Mutating a minibinder against a YfiR family protein

The target is a bacterial protein of the YfiR family, or possibly one domain of it, and the binder is a helical protein of 80 residues.

Target sequence: MAEYTLKAAFLYNFVAFTKWPAEVGSPLNVCVYGPDPFGQDLDNKIQGQSVNGRSLAVKRITSVDGLGNCQIVFISRPVIGNLPRVLDSLHNKPVLTVADSPGAILEGVVLNMDTNMGKVTFKANLLAAQGNGLSLSSNLLRLATEVIK

Starting binder sequence: SIEEMARSIEGDSEELQNFFKFLFTRVESYLSGGDLDAAAELLLEIKSSETFKKFMKEHPEFSSKYSDIFEEFLEALRKQ

A model of the two together, with the target as the first chain:
């Protein structure tokens, strides 16, 4: 399976295992910030799907100012250098931040995917999730390779 | 264990569906990485789960999904 086909499946599952506060409505906007590595695979996996009673929509965002309506933000590798500004703009908002860049988990991203010879694993930052008012499933945390508490 | 995790949420059909879908995604990840031993171990653990067996009776599409992934595993074995 292609790397970003597999990562799109992981992203879908991350949404399924996260609970947003009740006041967060529908749809959950799954936003790709920066150059889009997923292409059509993300749309095929996410767009128009329903999870836990909420519909999902895919958005592609090129500026930090455009992230205001996002419930999930994937920060792509080419723009990871702007992560501090992204996280500051989303501070204390119920937004699931996801990346696949080495070290991003320690910088405050909630979930970071790692690829090793075609295999995808992930780390979780529970402290960051709680700071954003998100609840991560205990089963998701058990499946992570590392959990920052 | 897989059975312990599944049993902890067995009262919630949607959560079980999400859990087993994610386990299938993890099998795909092992296959993509060429870690056929890990893929085999996970497939066996899923098949052996009593919670999964009960779940499949009410959700037969997951039995078909398991079979599809198992065939992918067999194909990966033939190509090594």
């Amino acid at each position: 399976m292609a790397e970003y086909t597999l990562k799109a499946a992981f992203l879908y599952n991350f949404v399924a295992f996260t609970k947003w506060p009740a006041e967060v409505g529908s749809p959950l906007n799954v936003c790709v910030y920066g150059p889009d590595p997923f292409g059509q695979d993300l749309d095929n996996k996410i767009q128009g799907q329903s999870v836990n009673g909420r519909s999902l929509a895919v958005k592609r965002i090129t500026s930090v100012d455009g992230l205001g309506n996002c419930q999930i933000v994937f920060i792509s590798r080419p723009v990871i250098g702007n992560l501090p500004r992204v996280l500051d703009s989303l501070h204390n908002k119920p937004v699931l931040t996801v990346a696949d860049s080495p070290g991003a988990i320690l910088e405050g991203v909630v979930l970071n995917m790692d690829t090793n010879m075609g295999k995808v694993t992930f780390k979780a930052n529970l402290l960051a999730a709680q700071g954003n008012g998100l609840s991560l499933s205990s089963n998701l945390l058990r499946l992570a390779t590392e959990v920052i508490k | 264990s897989i059975e312990e995790m599944a049993r902890s949420i067995e009262g919630d059909s949607e959560e079980l569906q999400n859990f087993f879908k994610f386990l299938f995604t993890r099998v795909e990840s092992y296959l993509s990485g060429g870690d056929l031993d890990a893929a085999a171990e996970l497939l066996l653990e899923i098949k052996s789960s009593e919670t999964f067996k009960k779940f499949m009776k009410e959700h037969p599409e997951f039995s078909s999904k398991y079979s599809d992934i198992f065939e992918e595993f067999l194909e990966a074995l033939r190509k090594q």

The site includes helical target residues from Leu6 to Phe17 and from Asn139 to Leu143, along with Met1, Lys19, Asn52 and the stretch from Met117 to Val120. All structures here are computed, and each outcome is judged from their interfaces rather than measured. Each design is made from, and compared with, the best so far, called the working design. Mutations always refer to the binder.

Design 1. Binder Glu15 grazes target Ser137, while Phe22, also on the second helix, sits among target Phe10, Asn13, Phe17, Phe122, Leu140 and Leu143. What does E15Y/F22Y do? Prediction: The modelled interaction gets weaker. The binder cannot be placed reliably, so its new contacts are unknown, and this pair alone cannot show which tyrosine is responsible.

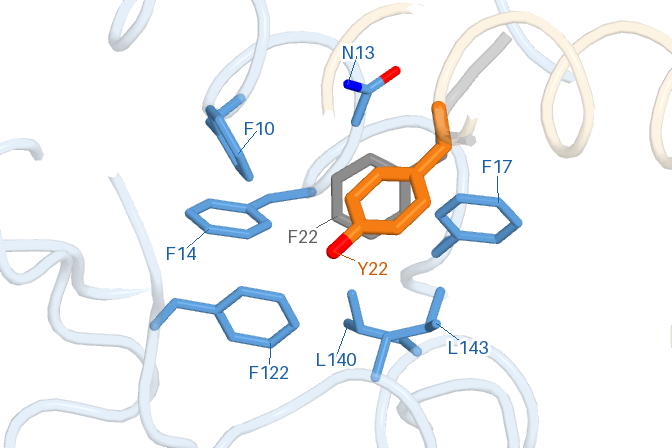
F22Y near target Phe10, Phe17 and Leu143, with the old side chain gray, the new one orange and target residues blue. In every panel, a dashed line is a polar contact in that particular model; the description keeps to bonds found in a majority of the models.

Design 2. What happens with F22Y alone, which adds a hydroxyl to the ring in that largely hydrophobic pocket? Prediction: Predicted binding is reduced, again without a dependable placement. The hydroxyl probably crowds the pocket or is buried without a partner. The starting sequence remains the working design.

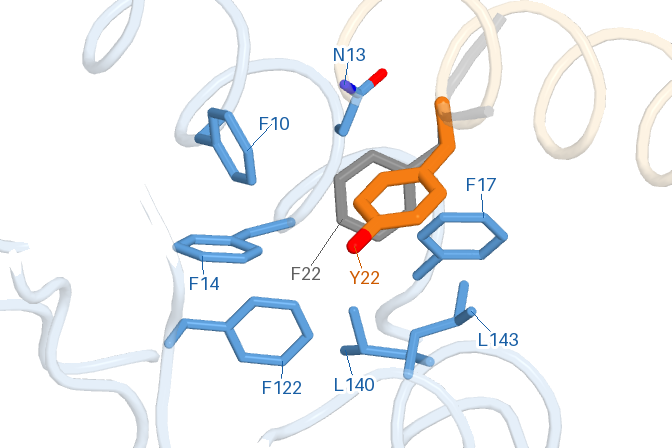
F22Y with target Phe10, Asn13, Phe17 and Leu140.

Design 3. Binder Ser32, late in the second helix, hydrogen bonds to the backbone of target Met1 and Gly118. How does S32A fare? Prediction: The modelled interaction gets much stronger, and the mutation is kept. Ala32 only brushes target Met1, Leu6, Met117, Gly118 and Lys119. Alanine favors helices and is easier to bury than serine, which may outweigh the lost hydrogen bonds.

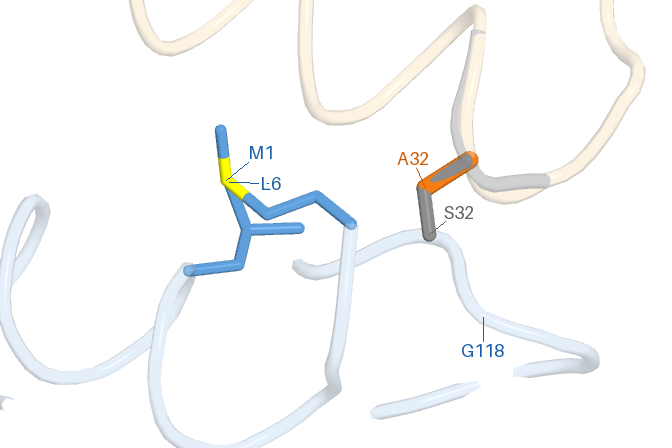
S32A beside target Met1, Leu6 and Gly118.

Design 4. Binder Glu28 rests against target Met1. What follows from reversing its charge with E28R? Prediction: This is expected to reduce affinity sharply and is dropped. Arg28 still rests against Met1, so the contacts do not explain the loss. One possibility is repulsion from the positive amino terminus of the target chain as modelled.

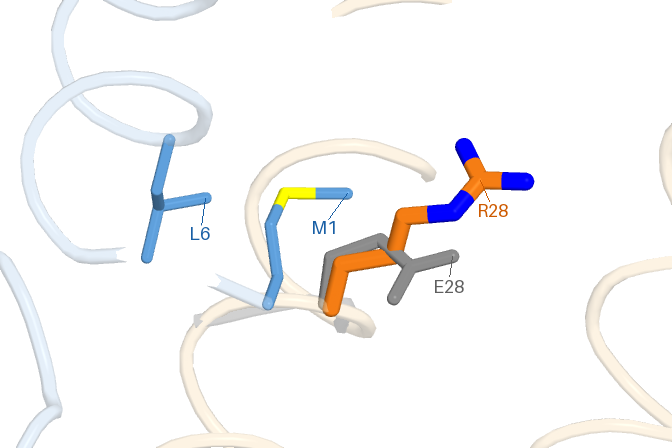
E28R beside target Met1 and Leu6.

Design 5. Binder Glu4, on the first helix, makes glancing contact with target Arg142. What is the effect of E4S? Prediction: Predicted binding is essentially unchanged, and Glu4 stays. Ser4 gains a hydrogen bond to Arg142, but an exposed bond competes with water and may do no more than replace a loose charge attraction.

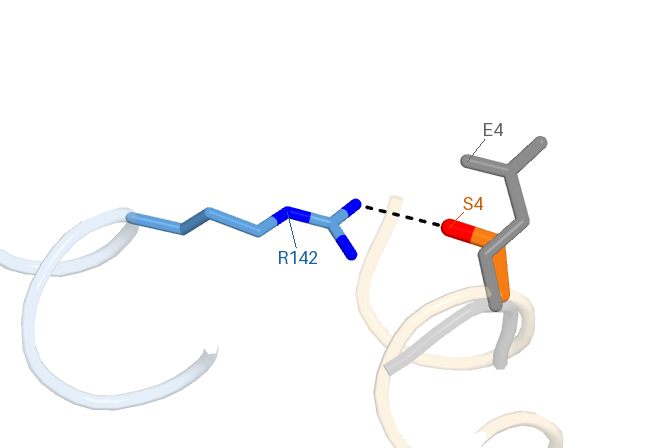
E4S next to target Arg142.

Design 6. Binder Phe22 occupies the pocket around target Phe10 and Phe17, and Ala32 lies lightly against target Met1, Leu6 and residues 117 to 119. How does F22I/A32I compare? Prediction: The pair is predicted to destabilize the complex severely and is discarded. No reliable arrangement emerges. Isoleucine may be too bulky at 32 or the wrong shape at 22, but the effects cannot be separated.

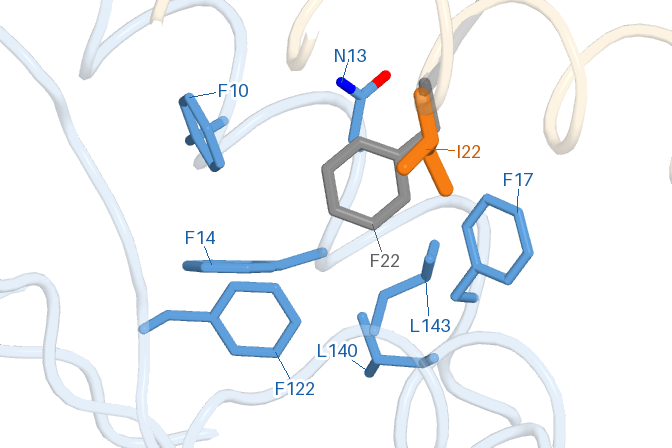
F22I, laid onto the earlier design's pose, among target Phe10, Phe17 and Leu143.

Design 7. Binder Phe22 reaches target Phe122 and Leu140 as well as Phe10, Asn13, Phe17 and Leu143. What does F22L do? Prediction: It is expected to enhance affinity and joins S32A in the working design. Leu22 gives up Phe122 and Leu140 but keeps the others. A smaller hydrophobic side chain may let the helix settle more comfortably, suggesting that fit matters more than reach.

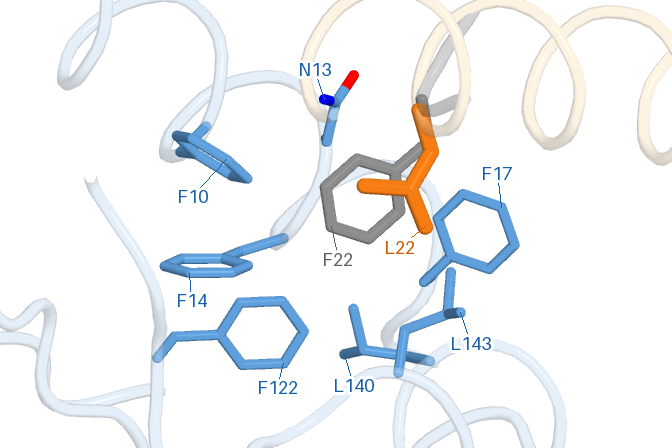
F22L among target Phe10, Asn13, Phe17 and Leu143.

Design 8. Binder Ala32 and Gly33 both skim target Met117, Gly118 and Lys119, with Ala32 also near Met1 and Leu6. What comes of A32Q/G33A? Prediction: The modelled interaction gets far weaker, and neither mutation is kept. The binder's position becomes uncertain. Both side chains grow, so crowding against the target loop is plausible, though neither can be blamed individually.

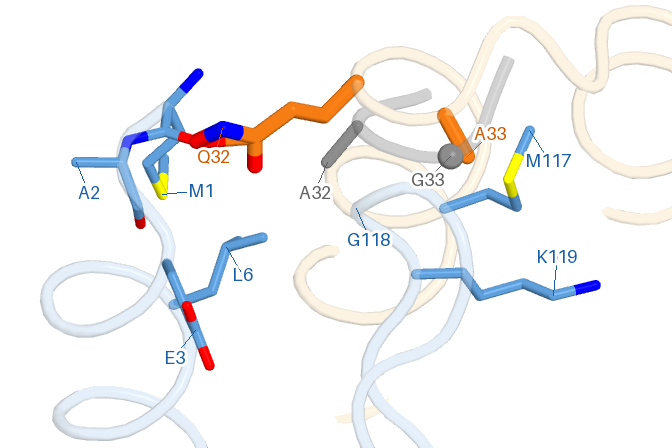
A32Q/G33A near target Met1, Leu6, Met117, Gly118 and Lys119.

Design 9. In the working design, binder Glu15 just reaches target Lys19. How does E15F fare? Prediction: Predicted binding is greatly reduced, so Glu15 stays. Phe15 lies against target Phe17, and binder Asn18 trades its hydrogen bond to target Asn52 for one to Tyr12. Binder Met5 also loses target Leu143. The ring may shift the binder's seating, while removing a favorable charge near Lys19.

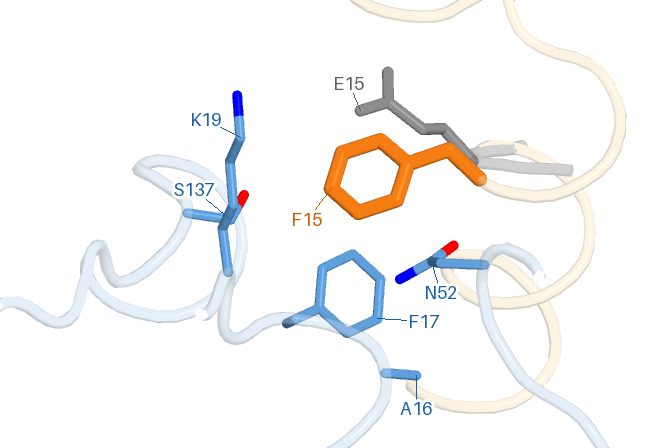
E15F near target Phe17, Lys19 and Asn52.

Design 10. Binder Ile9, on the first helix, grazes target Asn139, while Arg26 leans on target Leu143 and hydrogen bonds to its backbone. What does I9V/R26I do? Prediction: The pair is predicted to stabilize the complex, and both mutations are carried forward. Val9 still grazes Asn139, and Ile26 contacts target Phe10 and Leu143. Binder Ser8 gains a hydrogen bond to Asn139, while Asn18 loses its bond to target Asn52. Better hydrophobic coverage at 26 is a plausible cause, but neither mutation is tested alone.

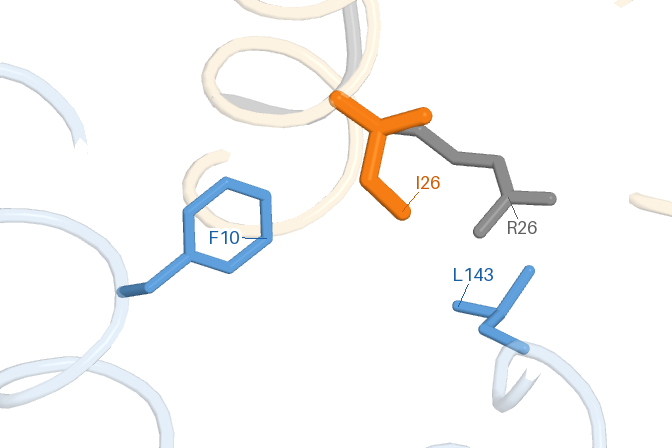
R26I beside target Phe10 and Leu143.

Design 11. Binder Phe19 lies against target Asn139. What is the result of F19L? Prediction: The modelled interaction holds about level, and Phe19 stays. Leu19 contacts target Phe17 instead, and binder Asn18 regains its hydrogen bond to target Asn52. Either hydrophobic residue seems to serve here.

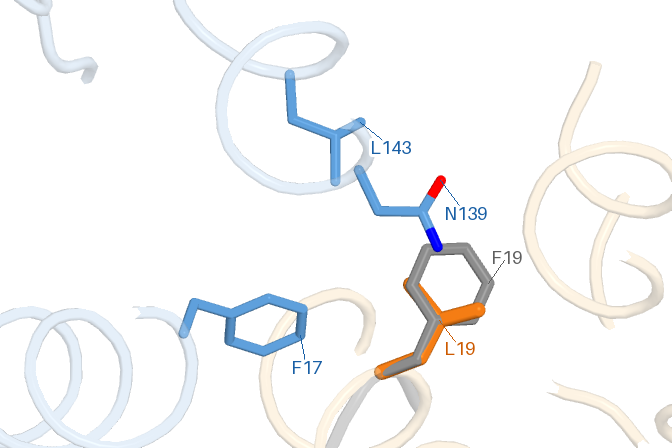
F19L near target Phe17, Asn139 and Leu143.

Design 12. Binder Lys21 has only slight contact with target Tyr12 and Asn13. What does the large ring of K21W change? Prediction: Expected affinity is about the same, and the mutation is left out. Trp21 merely brushes Asn13, so its surface probably goes unused. Elsewhere, binder Glu14 settles against target Asn52, and Ser8 loses its hydrogen bond to target Asn139.

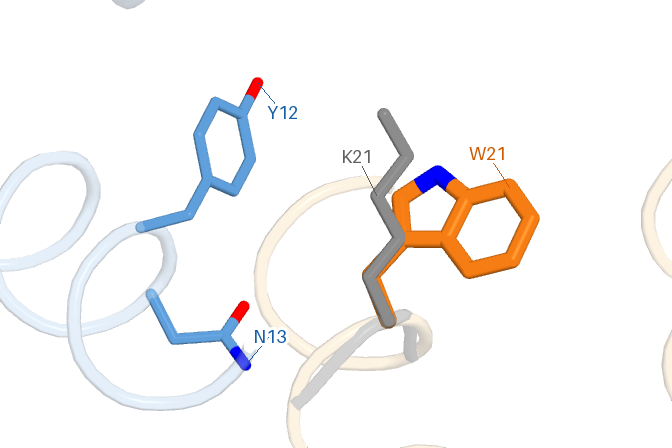
K21W beside target Tyr12 and Asn13.

Design 13. Binder Glu14 hydrogen bonds to the backbone of target Asn52. How does E14Q compare? Prediction: Predicted binding hardly moves, so Glu14 stays. Gln14 rests on Asn52 without that bond, while binder Asn18 forms one to Asn52. These polar contacts may substitute for each other.

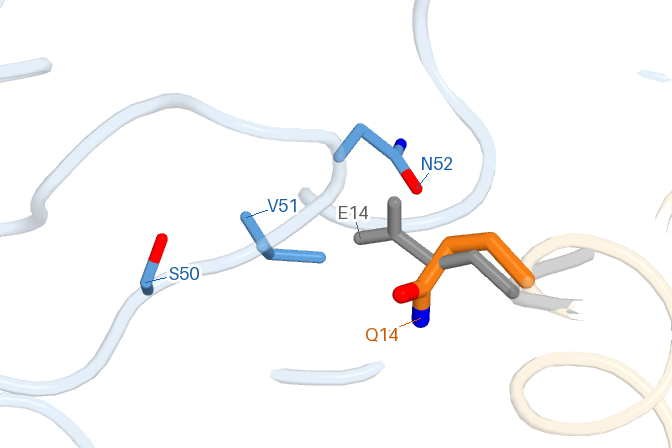
E14Q near target Ser50, Val51 and Asn52.

Design 14. Binder Glu72, on the fifth helix, has no lasting contact with the target. What does E72A do? Prediction: The complex is predicted to be about as stable as before, and the mutation is not adopted. Ala72 also stays clear of the target, which likely explains the indifference.

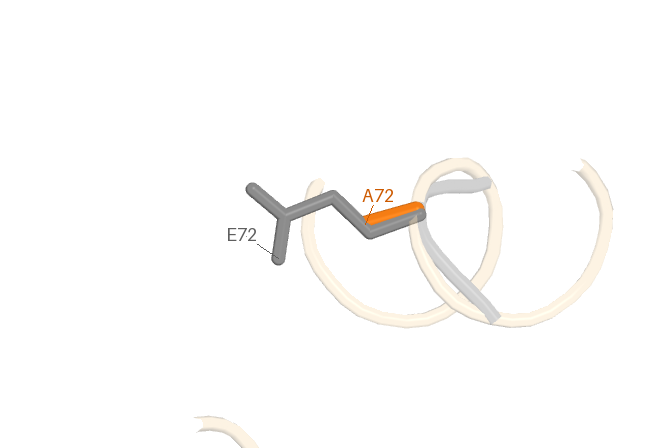
E72A, with no target residue close enough to be drawn.

Design 15. Binder Leu22 contacts target Phe10, Asn13, Phe17 and Leu143, and Tyr30 lies along target Lys119. What follows from L22V/Y30D? Prediction: The modelled interaction is much the same, and the working design stands. Val22 loses Phe10 but keeps the rest, while Asp30 forms a salt bridge with Lys119. A loss and a gain may cancel, or both mutations may be neutral.

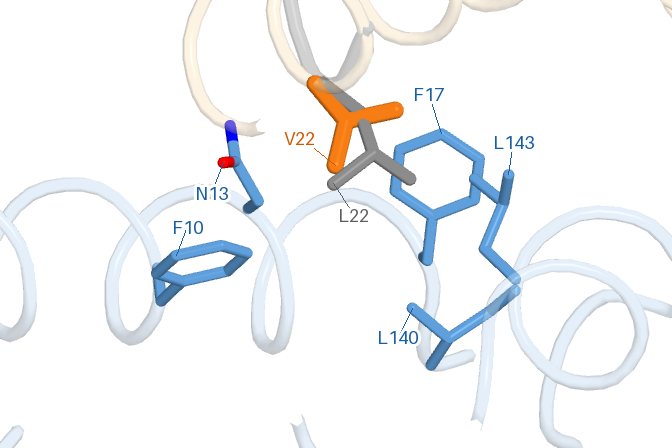
L22V among target Phe10, Asn13, Phe17 and Leu143.

Design 16. Binder Glu28 still rests against target Met1. How does E28L fare? Prediction: Predicted binding is effectively unchanged, and Glu28 stays. Leu28 keeps the Met1 contact, though binder Ser8 loses its hydrogen bond to target Asn139. A negative charge thus seems unnecessary here, and the trouble with E28R may lie in arginine's positive charge or length.

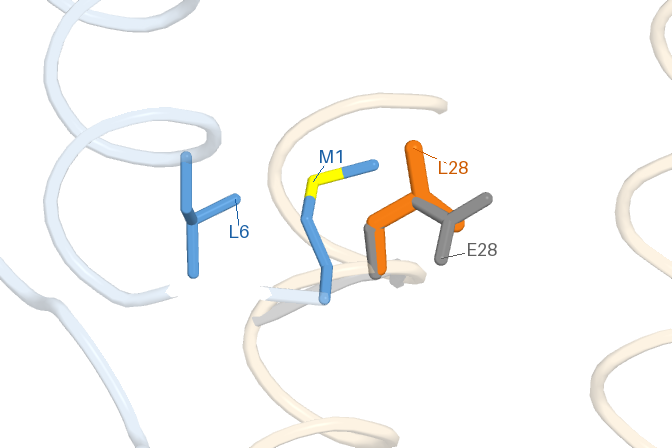
E28L beside target Met1 and Leu6.

Design 17. Binder Glu15 now forms a salt bridge with target Lys19. What happens when E15D shortens the side chain? Prediction: No clear change in affinity is expected, and Glu15 is retained. Asp15 loses the bridge and only skims target Asn52. The bridge appears dispensable, so E15F may have suffered from its bulky ring or the complete loss of charge.

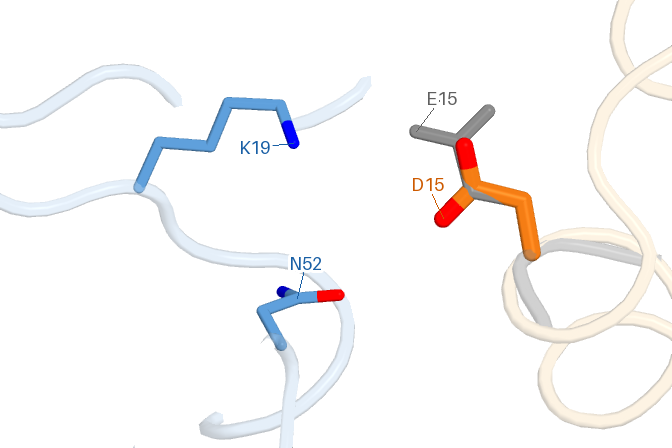
E15D near target Lys19 and Asn52.

Design 18. Binder Ser8 hydrogen bonds to target Asn139. What is the effect of S8G? Prediction: The modelled interaction is about as strong as before, and Ser8 stays. Gly8 makes no persistent target contact. The bond seems to contribute little, in keeping with its harmless loss in designs 12 and 16.

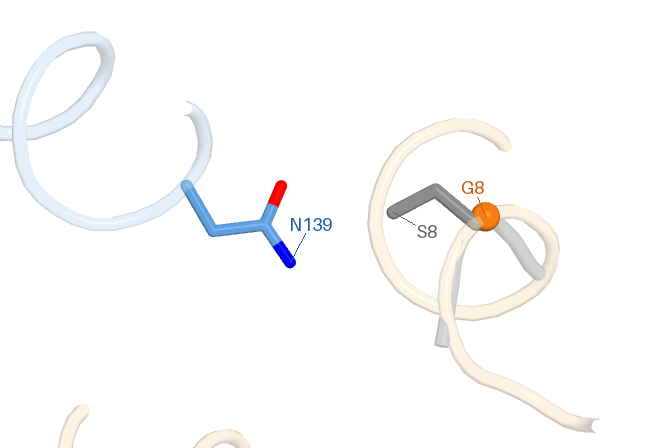
S8G next to target Asn139.

The best design overall is design 10, carrying I9V/F22L/R26I/S32A. Its interface is modelled with confidence, and its predicted binding is far stronger than that of the start.

Final binder sequence: SIEEMARSVEGDSEELQNFFKLLFTIVESYLAGGDLDAAAELLLEIKSSETFKKFMKEHPEFSSKYSDIFEEFLEALRKQ

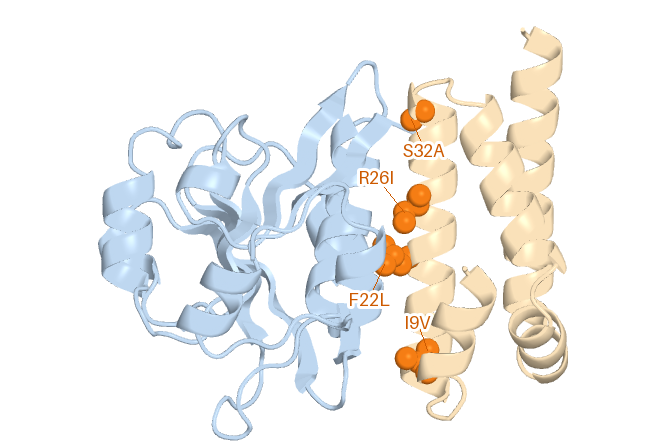
The whole final complex, with the target pale blue, the binder pale orange and side chains that differ from the start as orange spheres.

The predictions favor a second helix that lays aliphatic side chains across target Phe10, Phe17 and Leu143. Leucine does best at binder position 22, supported by Leu23 and by Ile26, whose benefit is seen only together with Val9. At 32 they favor small, nonpolar alanine, the source of the largest predicted gain.

Several contacts around this core are never mutated, so their importance is inferred from the structure. Binder Met5 lies against target Asn139, Arg142 and Leu143, Thr25 hydrogen bonds to target Asn13, Ser29 bonds to the backbone of target Val120, and Asp35 pairs with target Lys119.

The predictions argue against tyrosine at 22, arginine at 28 and phenylalanine at 15, where either acidic residue serves. Larger side chains at 32 and 33 are suspect too, although they appear only in paired mutations. Binder positions 4, 8, 14, 19, 21 and 72 tolerate the substitutions tried, and in these models a well-fitted hydrophobic core appears to matter more than extra hydrogen bonds at the rim.